Target, the carbohydrate diacid regulator from Eubacteriales: MGVKDQARSFKEAQVSLEVGKVFDTEKTIVRYDNLGIARLIYQLPTTLCEMFLREVFIKGSIDSLDKETLFTIQKFFENNLNVSETSRKLFVHRNTLVYRLEKIKKLTGLDLREFDHAIVFKVALMVKKYLTANPVKY

Starting nanobody, numbered sequentially along the chain: QVQLVESGGGLVQPGGSLRLSCAASRSVSSFREVGWYRQAPGKERESVASHVKGSSPEYADSVKGRFTISRDNAKNTVYLQMNSLKPEDTAVYYCTTVTEDSFRPSWGQGTQVTVSS

Folding the sequences together gives this model.
Amino acid sequence: MGVKDQARSFKEAQVSLEVGKVFDTEKTIVRYDNLGIARLIYQLPTTLCEMFLREVFIKGSIDSLDKETLFTIQKFFENNLNVSETSRKLFVHRNTLVYRLEKIKKLTGLDLREFDHAIVFKVALMVKKYLTANPVKY
Amino acid sequence: QVQLVESGGGLVQPGGSLRLSCAASRSVSSFREVGWYRQAPGKERESVASHVKGSSPEYADSVKGRFTISRDNAKNTVYLQMNSLKPEDTAVYYCTTVTEDSFRPSWGQGTQVTVSS
Repeated sequence: MGVKDQARSFKEAQVSLEVGKVFDTEKTIVRYDNLGIARLIYQLPTTLCEMFLREVFIKGSIDSLDKETLFTIQKFFENNLNVSETSRKLFVHRNTLVYRLEKIKKLTGLDLREFDHAIVFKVALMVKKYLTANPVKY
Repeated sequence: QVQLVESGGGLVQPGGSLRLSCAASRSVSSFREVGWYRQAPGKERESVASHVKGSSPEYADSVKGRFTISRDNAKNTVYLQMNSLKPEDTAVYYCTTVTEDSFRPSWGQGTQVTVSS
């Protein structure tokens, strides 16, 4: 293994550690080849990330979502966008959850019960987390 | 923050009745949802009764026709009337509320209900 191969392996290890610090993973030890979509986002220029977030939210920002709203969204994603299962995990009636999802739709323009909207929202949350951890300006 | 205090639990014979009360620190008329949950030893906490603003009360199949959830706005209290009690109803009963501003319920401390001969 030559000197260039060692330098590349060391750099890849450094990137995996930085991605692990930014994106909440389930594993204690993070490897570069196990980070999936988080690795893709980590490579994006911050200016592209900022433009994306402006396009996703026309009015307001992802920063304006309160902790209760973000918690509900995370639980909804964890339960595969299933209203009945999510409401059981949150100990609320399904109609209360639907009411909250409609409020999120009014705030963001995204209906999280629609798969394509949920994908966009999930990516926006990941991008925001990346930007918060890497505040380097362009 | 809503504070909830349950009362009215106790020991009762099969076929008996109990009324659980849940005193709230805020007006119960402002709640999006009120509910009762129960947890028997070694089991997961389960919904017993719920009442979402603008809807009819709903009940778990195991208690339909025997239990009734209600509110008294003047006393800021939620009730669970439990009739025809069975040993299977033995559990700790918890009152819950959800406000317009919170997605997560507020919980009381629970009151024990024991149904045995």

All structures and binding outcomes here are computed predictions, untested by experiment.

## Step 1

The changes are Glu33→Ser + Ser102→Glu. In CDR1, Glu33 packs on target Val92 and His93 and hydrogen-bonds to Thr96 and the His93 backbone. In CDR3, Ser102 makes a backbone hydrogen bond to target Arg100.

Computationally, this binder compares very unfavorably with the starting design, which remains the lead. No reliable pose emerges. Serine may be too short for Glu33's bonds, or Glu102 may repel target Glu68.

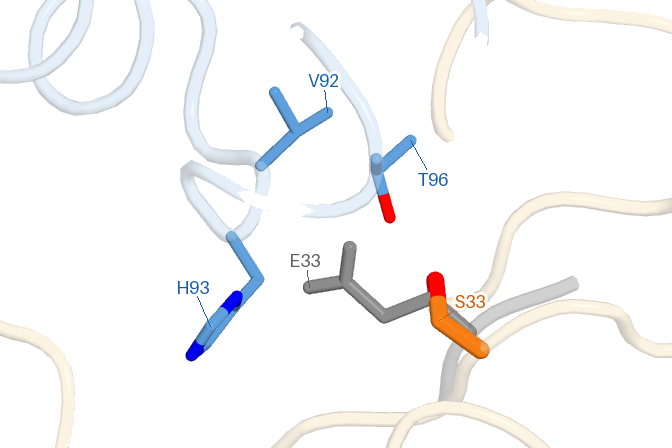
Glu33→Ser laid onto the earlier pose, with the old side chain gray, the new one orange and target Val92, His93 and Thr96 blue. Only one of the repeated predictions is pictured each time, with dashes for its possible hydrogen bonds; the text follows the consensus of the predictions, so the two can differ.

## Step 2

Arg104→Leu replaces a CDR3 residue that salt-bridges target Glu68 and packs on Phe71.

Predicted binding strength holds about level, and the lead is unchanged. Leucine packs on both residues, while binder Phe103 gains a backbone bond to Glu68 and Pro105 touches target Val92. These gains may offset the lost salt bridge.

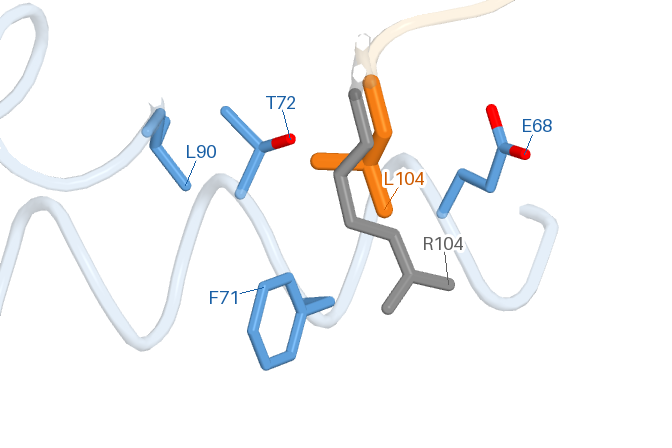
Arg104→Leu with target Glu68, Phe71, Thr72 and Leu90.

## Step 3

Next comes Ser55→Phe + Ser102→Arg. Ser55 in CDR2 only grazes target Asn95, and Ser102 bonds to target Arg100 through its backbone.

The modelled interaction is reinforced, making this the current lead. Phe55 packs on Asn95 and Arg102 salt-bridges target Glu68, though binder Glu100 loses a backbone bond to target Lys103. Either the added packing or the charge pairing could be responsible.

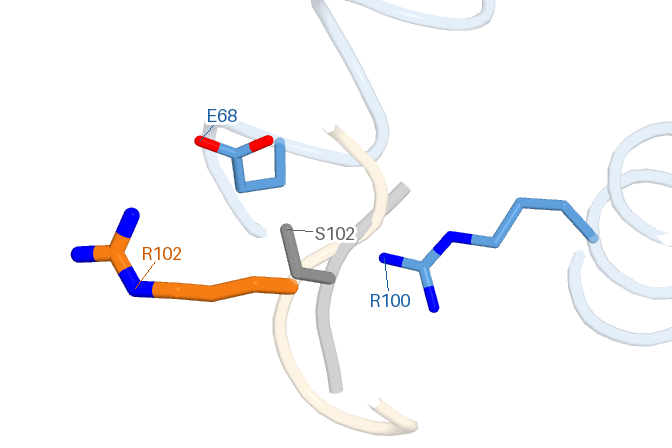
Ser102→Arg with target Glu68 and Arg100.

## Step 4

Phe103→Ala removes a CDR3 ring that lies against target Thr72, Leu90, Val92, Thr96, Leu97 and Arg100.

Predicted affinity goes up, and the variant takes the lead. Ala103 packs on target Phe71 and makes backbone bonds to Glu68 and Arg100. Binder Arg32 gains target Thr96, Val98 gains Val92, and Glu100 salt-bridges Lys103. Despite its many contacts, the ring probably kept the loop from settling against the target's helices.

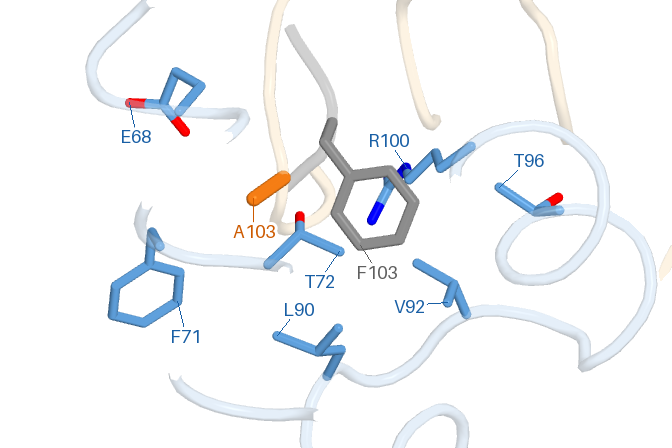
Phe103→Ala with target Glu68, Phe71, Thr72, Leu90, Val92, Thr96 and Arg100.

## Step 5

This step makes Arg32→Lys + Pro105→Gly. Arg32 in CDR1 packs on target Thr96 and Tyr99 and hydrogen-bonds to the latter. Pro105 in CDR3 rests on target Phe91.

The pair appears highly detrimental to predicted binding and is dropped. Lys32 holds no steady contact, and Gly105 trades ring packing for a backbone bond to target Leu90. Binder Tyr37 loses its bond to Phe91, Val52 and Phe55 leave Asn95, and Arg104 nears the like-charged target Lys75. Either change could underlie this broad disturbance.

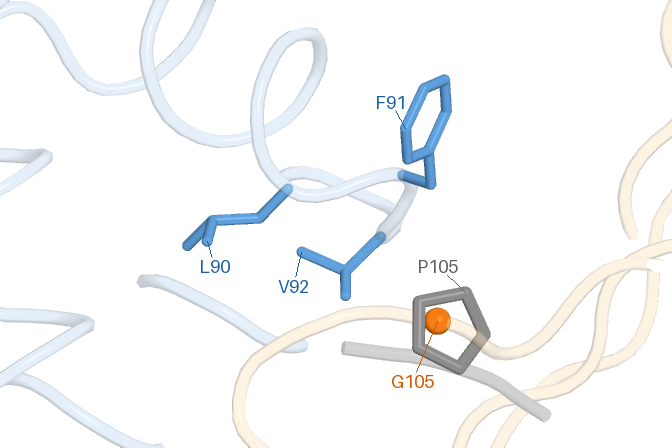
Pro105→Gly with target Leu90, Phe91 and Val92.

## Step 6

Arg104→Gln alters a residue that now packs on target Phe71 without a salt bridge.

The variant is computed to bind comparably to the current lead, which stays. Glutamine keeps the Phe71 contact, suggesting that positive charge adds little here.

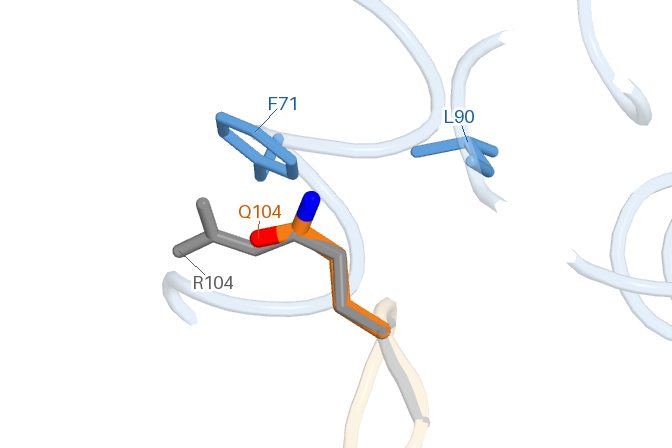
Arg104→Gln with target Phe71 and Leu90.

## Step 7

Arg104→Leu returns, now alongside Phe55, Arg102 and Ala103. The outgoing arginine packs on target Phe71.

Predicted binding strength grows, and this becomes the current lead. Leucine packs on both Phe71 and Leu90, a hydrophobic patch suited to its branched side chain. Unlike in step 2, it sacrifices no salt bridge and reaches Leu90, which may explain the different result.

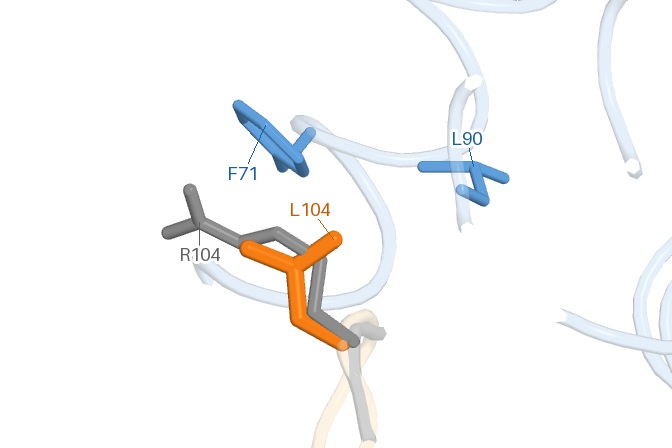
Arg104→Leu with target Phe71 and Leu90.

## Step 8

Ala103→Gly removes a methyl group from a residue that packs on target Glu68 and Phe71 and makes backbone bonds to Glu68 and Arg100.

The modelled interaction is severely undermined, so alanine stays. The backbone bonds survive, but the packing disappears, as does the salt bridge from binder Glu100 to target Lys103. The methyl probably fills a small space and helps steady the loop.

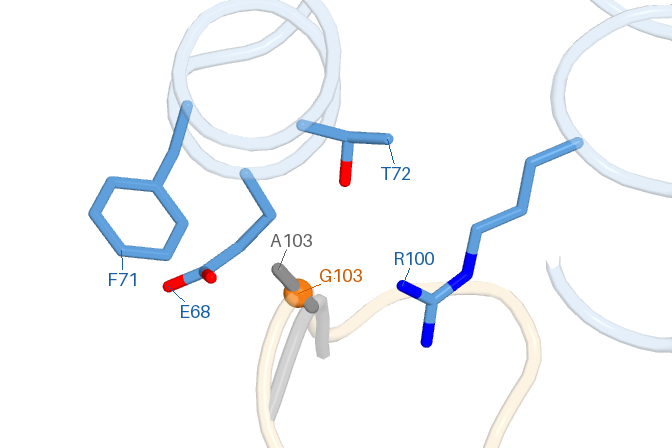
Ala103→Gly with target Glu68, Phe71, Thr72 and Arg100.

## Step 9

Pro105→Leu replaces the ring resting on target Phe91.

Predicted affinity falls steeply, and the lead stands. Leucine packs on target Val92 instead. Binder Val98 shifts from Val92 to Thr96, and Glu100 and Asp101 gain backbone bonds, but Arg32 loses its bond to Tyr99 and Val52 leaves Asn95. Proline's constrained backbone may be what positions CDR3.

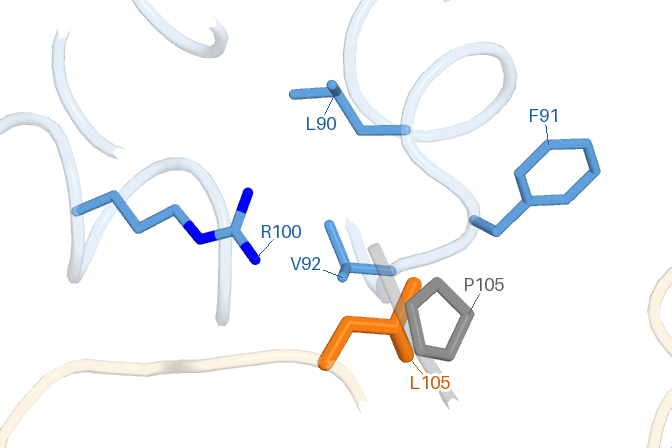
Pro105→Leu with target Leu90, Phe91, Val92 and Arg100.

## Step 10

Glu33→Asn shortens and neutralizes the residue that packs on target Val92 and His93 and bonds to Thr96 and the His93 backbone.

The change appears very damaging to predicted binding and is discarded. The model finds no dependable pose. As in step 1, a shorter, uncharged residue sits at 33, this time as the only change, suggesting that glutamate's reach or charge anchors the binder.

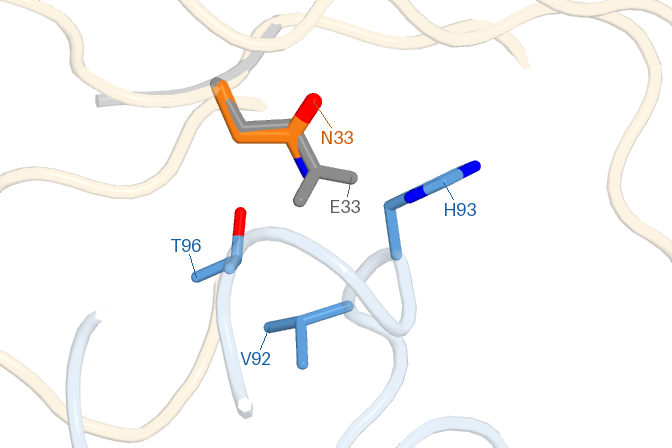
Glu33→Asn laid onto the earlier pose, with target Val92, His93 and Thr96.

## Step 11

Phe55→Tyr adds a hydroxyl to the ring packed on target Asn95.

Computationally, this binder matches the current lead, which is retained. Tyrosine packs the same way, and its hydroxyl apparently finds no partner.

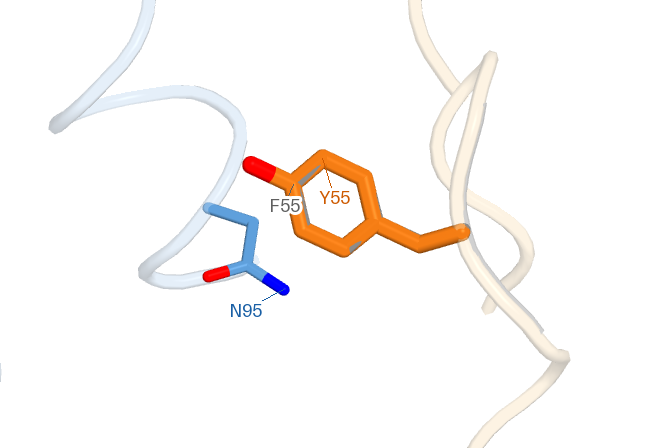
Phe55→Tyr with target Asn95.

## Step 12

Pro105→Arg puts a long, charged side chain in place of the proline on target Phe91.

Predicted binding strength shrinks sharply, so proline is kept. Arginine bonds to the Phe91 backbone, while binder Tyr37 loses its own bond there. Glu33 gains packing on target Thr96, but Arg32 loses that packing and its bond to Tyr99. One new polar contact seems a poor substitute for proline's shape and rigidity.

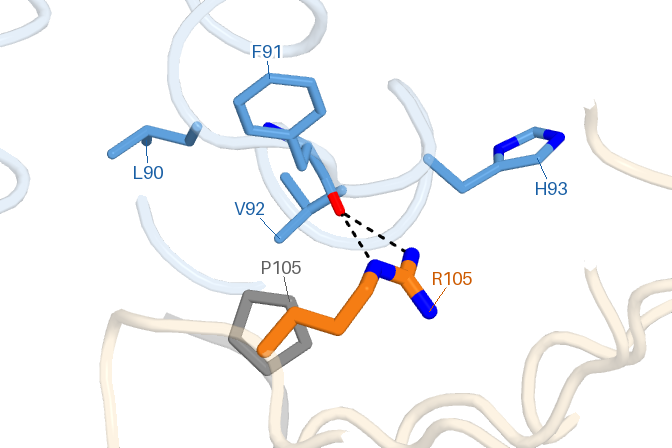
Pro105→Arg with target Leu90, Phe91, Val92 and His93.

## Step 13

Phe55→Lys swaps the ring on target Asn95 for a flexible, charged chain.

The modelled interaction is essentially undisturbed, and the lead stays. Lysine merely brushes Asn95, so that packing seems dispensable. This hints that Arg102 mattered more in step 3, though it is never introduced alone.

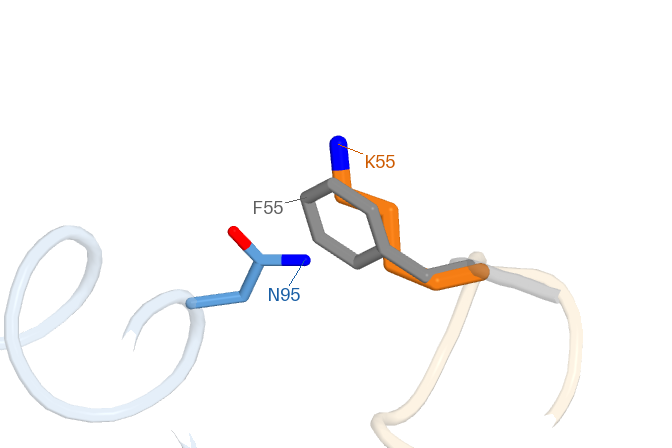
Phe55→Lys with target Asn95.

## Step 14

The changes are Phe55→Gly + Ala103→Phe. Phe55 packs on target Asn95, while Ala103 packs on Glu68 and Phe71 and bonds through its backbone to Glu68 and Arg100.

Predicted affinity is far down, and neither change is kept. Gly55 makes no lasting contact. Phe103 packs on target Glu68, Thr69, Thr72, Arg100 and Ile104 but lacks the backbone bond to Arg100. Binder Leu104 leaves Leu90 and gains Glu68, Val98 shifts to Thr96, and Glu100 loses its salt bridge. Steps 4 and 13 point toward the bulky ring, although the glycine may contribute.

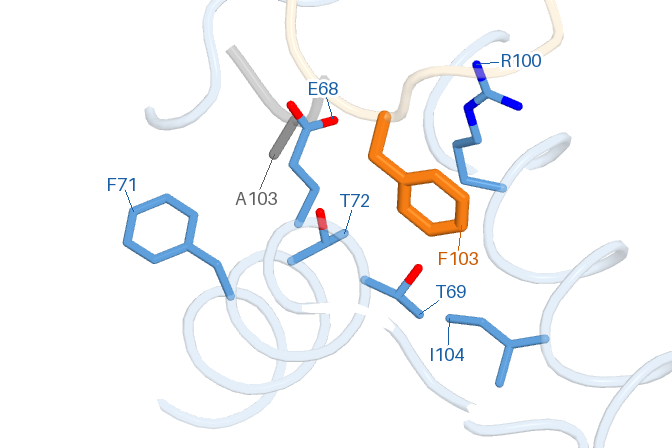
Ala103→Phe with target Glu68, Thr69, Phe71, Thr72, Arg100 and Ile104.

## Step 15

This step makes Arg102→Asn + Leu104→Val. Arg102 salt-bridges target Glu68 and makes a backbone bond to Arg100, and Leu104 packs on target Phe71 and Leu90.

The pair appears detrimental to predicted binding and is set aside. Asn102 keeps only the backbone bond, Val104 hardly reaches the hydrophobic patch, and Ala103 loses Phe71. Lost charge pairing and shorter reach could both contribute.

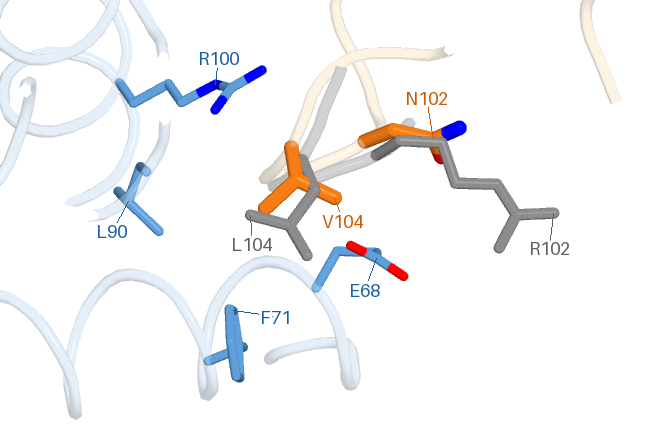
Arg102→Asn + Leu104→Val with target Glu68, Phe71, Leu90 and Arg100.

## Overall lead

The best design comes from step 7 and carries Ser55→Phe + Ser102→Arg + Phe103→Ala + Arg104→Leu. It is predicted to bind far better than the start, with a confidently modelled interface.

Final sequence: QVQLVESGGGLVQPGGSLRLSCAASRSVSSFREVGWYRQAPGKERESVASHVKGFSPEYADSVKGRFTISRDNAKNTVYLQMNSLKPEDTAVYYCTTVTEDRALPSWGQGTQVTVSS

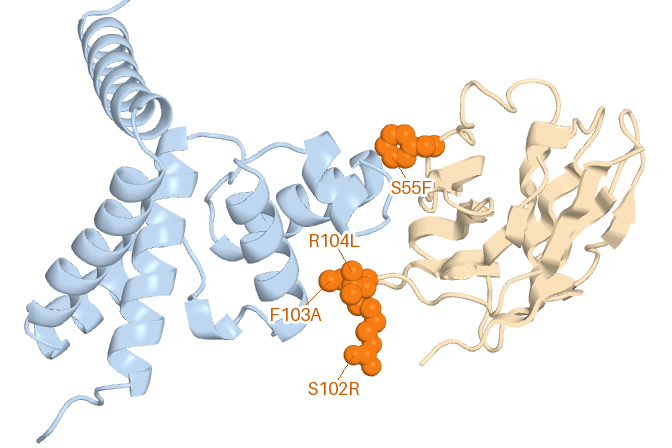
The final complex, with the target pale blue, the binder pale orange and the side chains that differ from the start as orange spheres.

## What the target wants

Around the target's Phe91–His93 loop, the predictions favor binder Glu33 bonding to His93 and Thr96, and a rigid Pro105 on Phe91. Framework Tyr37 and Trp107 also meet Phe91, and Val52 and Glu58 meet His93, though none of these four is varied.

Along the helices, they favor a small alanine at binder position 103 and a leucine at 104, long enough to cover target Phe71 and Leu90. With less direct evidence, they support Arg102 facing target Glu68, Arg32 against Tyr99, and Glu100 paired with Lys103. Position 55 tolerates phenylalanine, tyrosine or lysine.

The predictions argue against shortening Glu33, replacing Pro105, or putting either phenylalanine or glycine at 103, where a close fit appears to matter more than extensive contact.